A binder for this site had to cover exposed aromatic side chains while accommodating the acidic, basic and amide groups around them, all on a mostly helical surface. The target was an MDN2-binding protein C-terminal domain-containing protein from Euteleostomi, possibly just one domain of it, and the binder was a 121-residue nanobody.

Target sequence: MLREVVCKTLHRHGIQEDHPCFTACSQRLFDISKFFLKDLKTSRGLYDEMKKAATNNVKQVIQWELDKQKK

Starting nanobody: QVQLQESGGGLVQPGGSLRLSCAASGFISEGDRDYWVRQAPEKGLEWVSTIQYDNEHKYYADSVKGRFTVSRDNAKNTLYLQMNSLKPEDAAQYYCAKERPKAGGGIKFYRGQGTQVTVSS

Here is the predicted structure of the unmutated complex.
Amino acid sequence: MLREVVCKTLHRHGIQEDHPCFTACSQRLFDISKFFLKDLKTSRGLYDEMKKAATNNVKQVIQWELDKQKK
Amino acid sequence: QVQLQESGGGLVQPGGSLRLSCAASGFISEGDRDYWVRQAPEKGLEWVSTIQYDNEHKYYADSVKGRFTVSRDNAKNTLYLQMNSLKPEDAAQYYCAKERPKAGGGIKFYRGQGTQVTVSS
């Protein structure tokens, strides 16, 4: 479920599976989203929390990976 | 192991300022990314800011842009968060976090115990 949310979030921001950064962005966004989900006190609304975690972090993840490829 | 200790929290009036510090000890890597996150009562963990080791690539949540500034002193292995124009909605337990690569792939996060920021009249 979280991997699907990550993939859809990247798609909404222009990072498709054929993009050079997709694999790196996908892995990093998955790991950082897991970090924000670790402290959930209930499972109520888990899917919405997954979307929030991925959406709140996707722009910085993409920027980080693009910056690494310029070097 | 990495150990993180936050400090600098306290009680401040709306519009006031605080500077948080996060001292890191143990194994430190120049490739690490550092985070500030916060948690208000009855809410989930919220991302606040991210900085890379180069002290150049800095990122902020929309709710804090223009008011908060992240920085780091690499000689002291210390992360800072300057918080200005504080609002009641900023009241939370603030944590620093550090990401580390795991053997076998992926990333592990370390987090301190937090420091409390209270904003009230």
């Amino acid at each position: 479920m979280l991997r699907e949310v990550v993939c859809k979030t990247l798609h909404r921001h222009g990072i498709q599976e054929d993009h050079p950064c997709f694999t790196a962005c996908s892995q990093r966004l998955f790991d950082i989203s897991k970090f924000f989900l670790k402290d959930l006190k209930t499972s109520r609304g888990l899917y919405d929390e997954m979307k929030k975690a991925a959406t709140n972090n996707v722009k910085q993840v993409i920027q980080w990976e693009l910056d690494k490829q310029k070097k | 192991q990495v150990q993180l200790q936050e400090s600098g929290g306290g009680l401040v009036q709306p519009g006031g300022s605080l500077r948080l510090s996060c001292a890191a000890s143990g194994f430190i890597s120049e490739g690490d990314r550092d985070y500030w996150v916060r948690q208000a009562p009855e809410k989930g963990l919220e991302w606040v800011s991210t900085i890379q080791y180069d002290n150049e690539h800095k990122y902020y949540a929309d709710s804090v842009k223009g008011r908060f500034t992240v920085s780091r002193d690499n000689a002291k292995n210390t992360l800072y968060l300057q918080m200005n124009s504080l609002k009641p909605e900023d009241a939370a337990q603030y944590y620093c976090a550090k990401e580390r690569p795991k053997a076998g792939g992926g990333i592990k996060f370390y987090r301190g115990q937090g420091t409390q920021v209270t904003v009230s009249s």

All structures and binding effects here were computed from models of the complex, not measured. Numbering runs sequentially along each chain, with no antibody scheme.

At the start, the nanobody's framework lay against the target's F35 and F36, its CDR3 against R28, D31, I32 and F35, and its CDR2 against Q60, W64 and D67, with CDR1 also reaching W64. Each variant added one script-chosen mutation to the running best and was compared with it.

G106S put a small polar side chain on a CDR3 glycine that only grazed the target's Q27 and D31. The variant was about as likely to bind, by the model, and was not kept. Serine made the same marginal contact, while the binder's Y35, T50 and Y59 lost their packing against target W64.

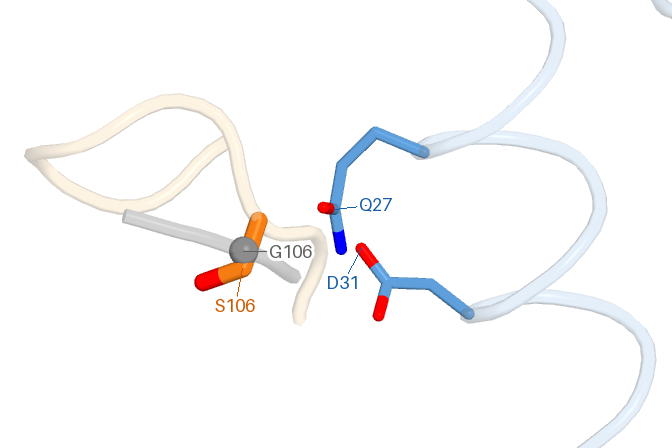
G106S beside target Q27 and D31, with the old residue in gray, the new one in orange and the target's residues in blue. Here and below, any dashes link polar atoms that lie close in one sampled model; the discussion ignores those that don't recur across predictions.

G106A gave that same glycine, at the fringe of target Q27 and D31, a methyl group instead. Predicted binding was essentially unchanged, so glycine stayed. Alanine hardly reached either residue, which suggested that small side chains here had little to engage.

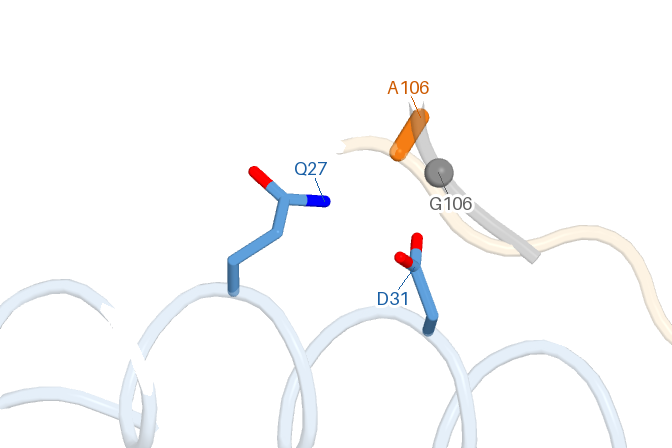
G106A with target residues Q27 and D31.

T50R replaced a CDR2 threonine that hydrogen-bonded to the target's Q60 and rested against W64. The result was a predicted loss, and the mutation was dropped. The model could not place this variant reliably, but a long, charged arginine may have been hard to fit into the space that threonine had occupied.

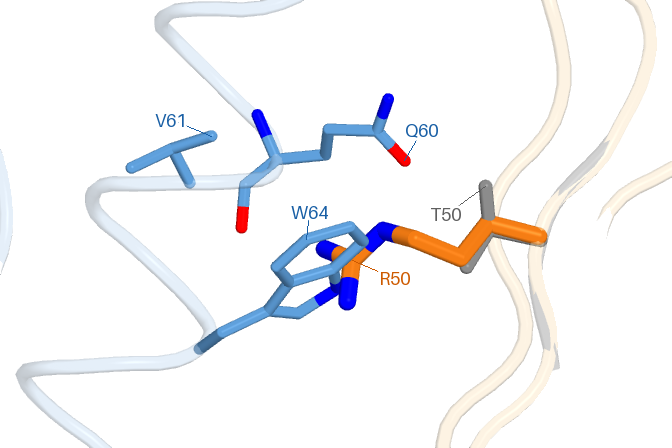
T50R laid onto the earlier design's pose, with target Q60, V61 and W64.

Y59M removed a CDR2 tyrosine that lay against target W64 and hydrogen-bonded to D67. It came out roughly level in predicted binding and was not adopted. Methionine touched the target's Q60, Q63 and W64, while binder Y35 lost contact with W64. The broader packing may have made up for the missing hydrogen bond.

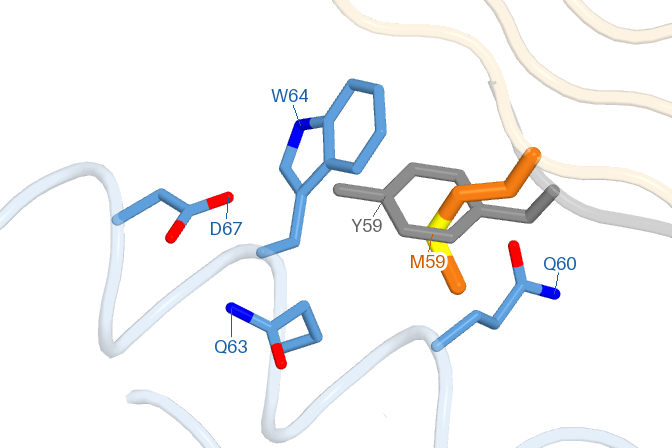
Y59M among target residues Q60, Q63, W64 and D67.

T50Q put a longer, neutral amide in place of the threonine that met target Q60 and W64. There was no clear predicted gain or loss, and threonine remained. Glutamine leaned on Q60 without the hydrogen bond. Elsewhere, binder W47 picked up target N56, and binder Y59 let go of W64 and D67, so this patch seemed to allow more than one arrangement.

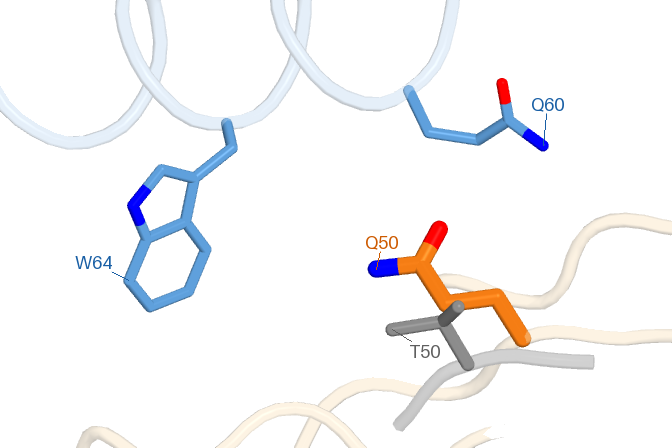
T50Q next to the target's Q60 and W64.

F109R introduced a charge where a CDR3 phenylalanine sat against the target's D31, I32 and F35. This variant was less likely to bind, by the model, and was discarded. No dependable pose emerged. Any attraction to D31 probably failed to repay the loss of a nonpolar ring beside I32 and F35.

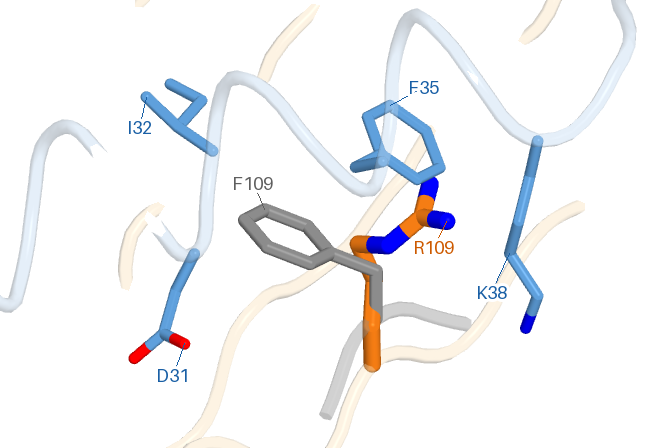
F109R superimposed on the earlier design's pose, with target D31, I32, F35 and K38.

I107M changed a CDR3 isoleucine that packed against target R28 and D31 and made a backbone hydrogen bond to D31. The predicted likelihood of binding hardly moved, leaving the running best as it was. The variant's placement was uncertain, however, so I could not tell whether methionine preserved those contacts.

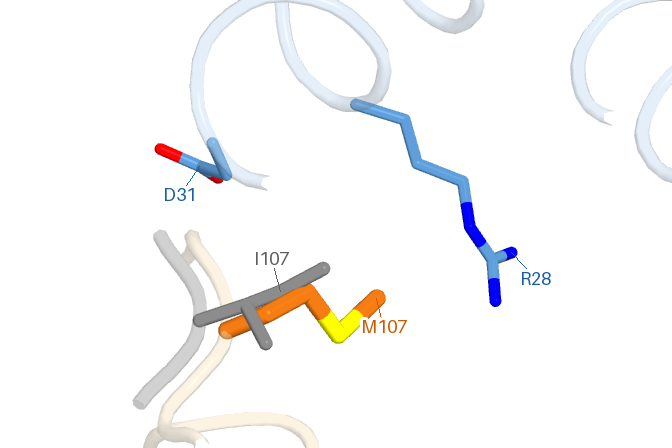
I107M alongside target R28 and D31.

T50S took the methyl group off the threonine that hydrogen-bonded to target Q60 and touched W64. The mutation was neutral in the prediction and was not carried forward. Serine retained both interactions, which implied that the methyl group contributed little.

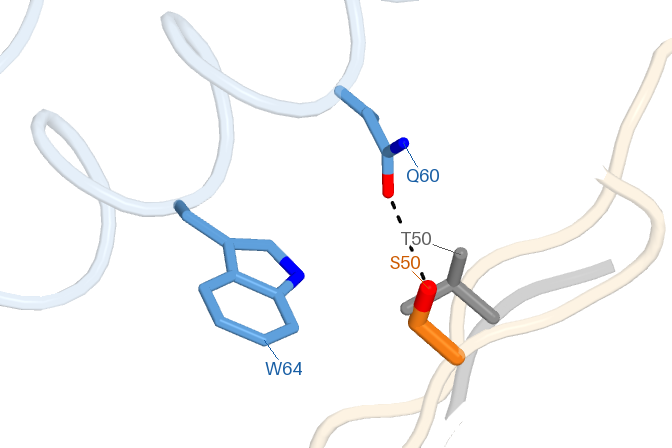
T50S with the target's Q60 and W64.

Y59H placed a smaller, more polar ring where tyrosine contacted target W64 and D67. By the model, the variant was about as likely to bind as the running best, which kept its tyrosine. Histidine touched only Q60, but new packing appeared between binder W47 and target N56, binder T50 and target Q60, and binder I107 and target I32. Those adjustments may have offset what was lost.

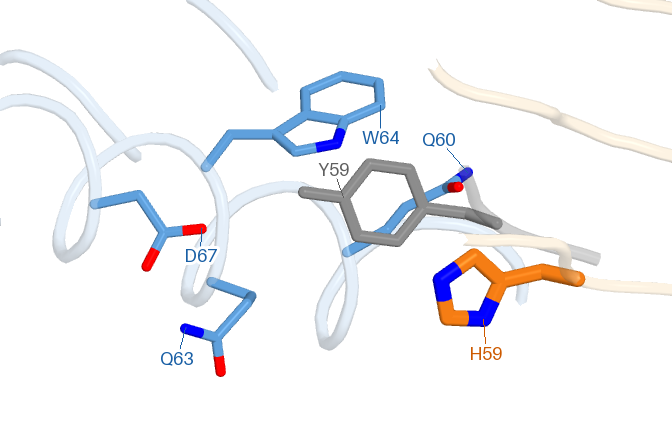
Y59H with target Q60, Q63, W64 and D67.

Q52S shortened a CDR2 glutamine that had no consistent contact with the target. It gave a predicted gain and became the running best. Serine had no consistent contact in this variant either, so the contacts did not explain the improvement.

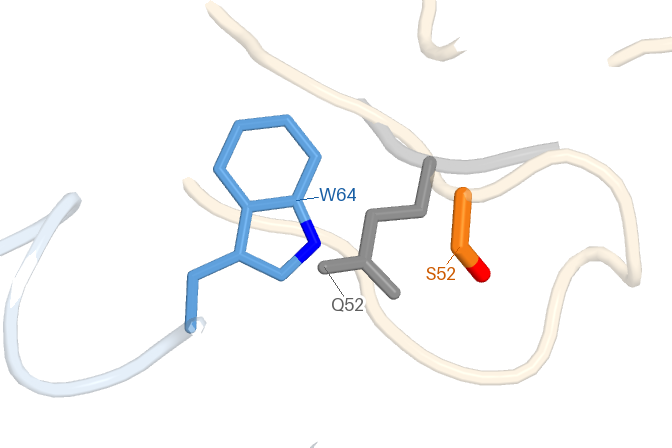
Q52S shown with the target's W64.

F109G, made with S52 now in place, stripped away the ring that lay against target I32 and F35. The predicted loss was large, and phenylalanine stayed. The model found no trustworthy pose. Together with F109R, this pointed to a need for nonpolar bulk here, and glycine may also have loosened the CDR3 backbone.

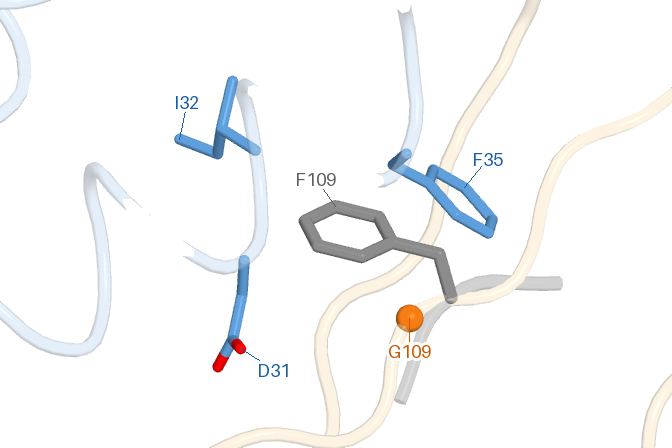
F109G beside target D31, I32 and F35.

T50S was then tried on the S52 background, where the threonine's contact was its hydrogen bond to target Q60. Again, predicted binding held about steady and the mutation was left behind. Serine made the same bond, consistent with either small hydroxyl side chain doing the job.

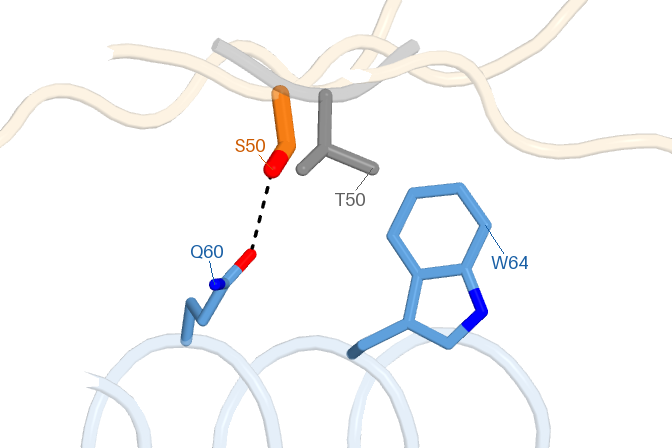
T50S in a close-up with target Q60 and W64.

Y59E substituted an acid for the tyrosine, which at this stage touched target Q63 and hydrogen-bonded to D67. The variant was far less likely to bind, by the model, and was rejected. Its pose was unresolved, but repulsion from D67 was a plausible cause. Methionine and histidine had both given up the hydrogen bond without a clear penalty, making the negative charge the stronger suspect.

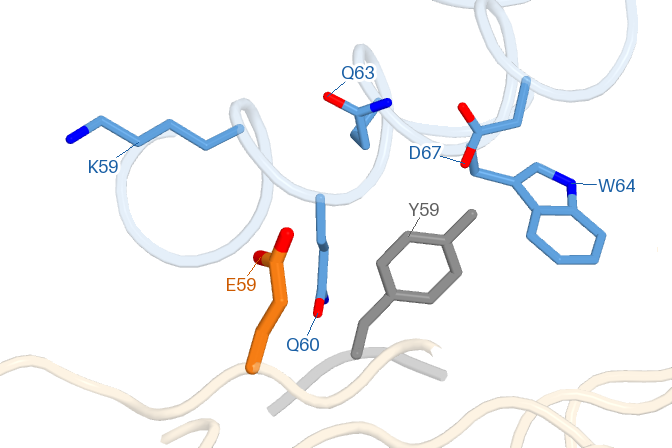
Y59E with target residues K59, Q60, Q63, W64 and D67.

I107Y brought a phenol ring to the position where isoleucine packed against target R28 and D31, with a backbone hydrogen bond to D31. This variant was more likely to bind, by the model, and I107Y joined Q52S in the running best. Tyrosine kept those interactions and added a hydrogen bond to R28, against which binder R33 now packed as well. The benefit probably came from pairing a broad packing surface with a hydroxyl group, which neither isoleucine nor methionine offered.

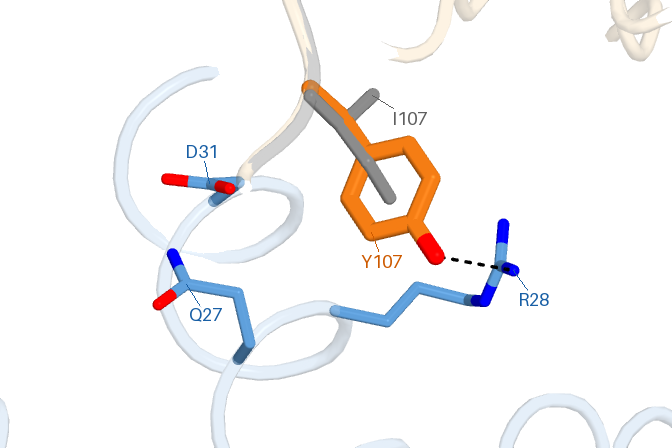
I107Y near the target's Q27, R28 and D31.

E99W exchanged a CDR3 glutamate for tryptophan, at a spot where the glutamate both lay against target R28 and formed a salt bridge with it. A large predicted loss followed, so E99 was retained. The complex could not be modelled with confidence. Removing the charge partner of R28 and inserting a bulky indole could both have contributed.

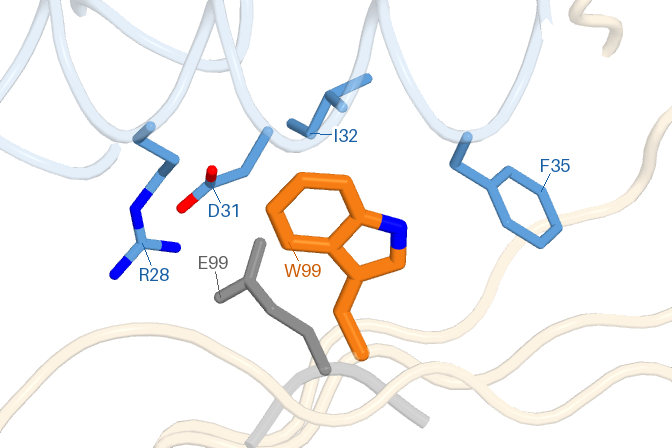
E99W with target R28, D31, I32 and F35.

E99Y replaced the same salt-bridge partner of target R28 with tyrosine. It too was a predicted loss and was set aside. The ring packed against the target's R28, I32 and W64, and the nanobody shifted. Binder Y35 gained packing with F36 and a hydrogen bond to N57, binder W47 moved from Q60 to N56, and binder R33 drew away from R28. The new contacts apparently could not replace the salt bridge, which both aromatic substitutions had removed.

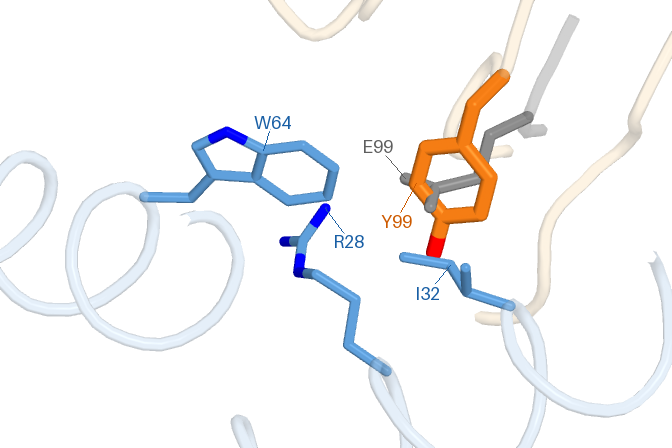
E99Y among target R28, I32 and W64.

H57Y enlarged a CDR2 ring whose only contact was with target D67. The predicted gain was large, and the mutation entered the running best alongside Q52S and I107Y. Tyrosine lay against the target's W64, D67, K68 and K71, reaching along the end of the helix and just beyond it. The larger ring likely helped by covering both the tryptophan and the hydrocarbon stretches of the lysines.

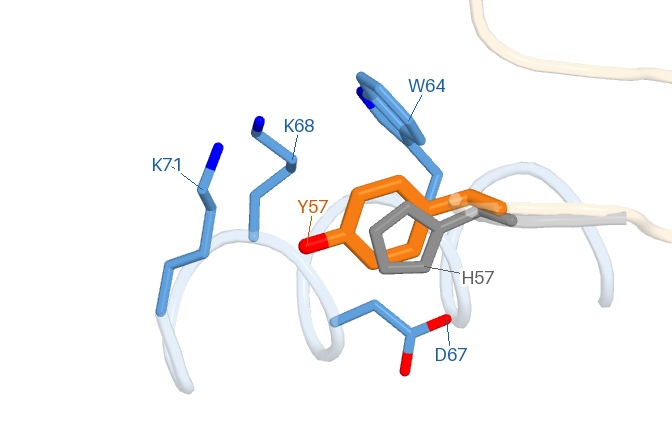
H57Y with the target's W64, D67, K68 and K71.

R33G deleted the side chain of a CDR1 arginine that packed against target R28 and W64, despite sharing a positive charge with R28. The model made this variant much less likely to bind, and it was not kept. Glycine merely brushed W64, and binder Y59 lost its contact with target Q60. The arginine's packing seemed to outweigh any repulsion, although added loop flexibility could also have hurt.

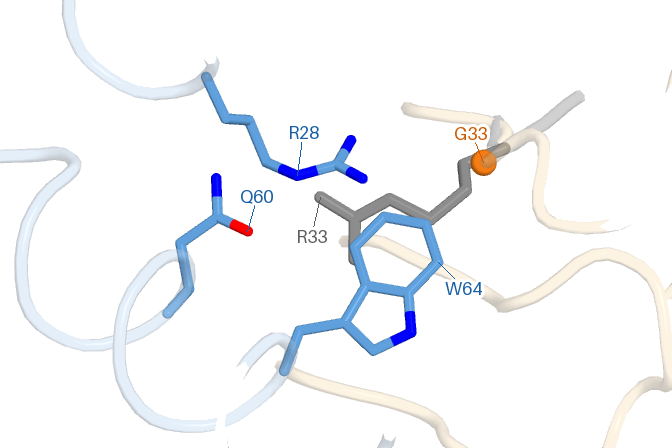
R33G beside target R28, Q60 and W64.

The best design overall carried Q52S, H57Y and I107Y. It was far more likely to bind than the starting nanobody, by the model, and its interface was predicted with confidence.

Final nanobody: QVQLQESGGGLVQPGGSLRLSCAASGFISEGDRDYWVRQAPEKGLEWVSTISYDNEYKYYADSVKGRFTVSRDNAKNTLYLQMNSLKPEDAAQYYCAKERPKAGGGYKFYRGQGTQVTVSS

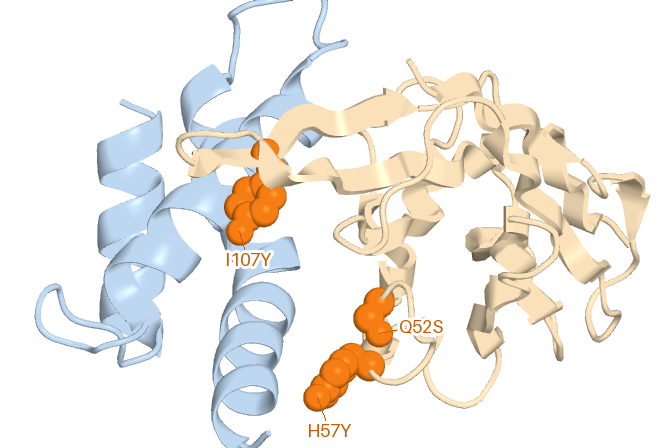
The whole final complex, with the target in pale blue, the binder in pale orange and the side chains that differ from the start as orange spheres.

Taken together, the predictions favored a nonpolar center over the target's I32, F35 and F36. The binder's F109 covered I32 and F35 and tolerated neither arginine nor glycine. Its V37, L45, W47 and A97 completed the cover of F35 and F36, and its R111 formed a salt bridge with target D39, though none of these was tested by mutation.

Around the target's R28 and D31, the model preferred an acid at binder position 99, a tyrosine able to pack and hydrogen-bond at 107, and the long arginine over glycine at 33. Along the stretch from target Q60 to K71, it favored tyrosine at binder position 57 and serine at 52, which touched W64 in the final complex. Position 50 accepted threonine, serine or glutamine, position 59 accepted tyrosine, methionine or histidine, and small substitutions at 106 made little difference.

The changes to avoid, on these predictions, were arginine at binder position 50, an acid at 59 near target D67, an aromatic ring in place of the salt bridge at 99, and any stripping of the packing side chains at 33 and 109.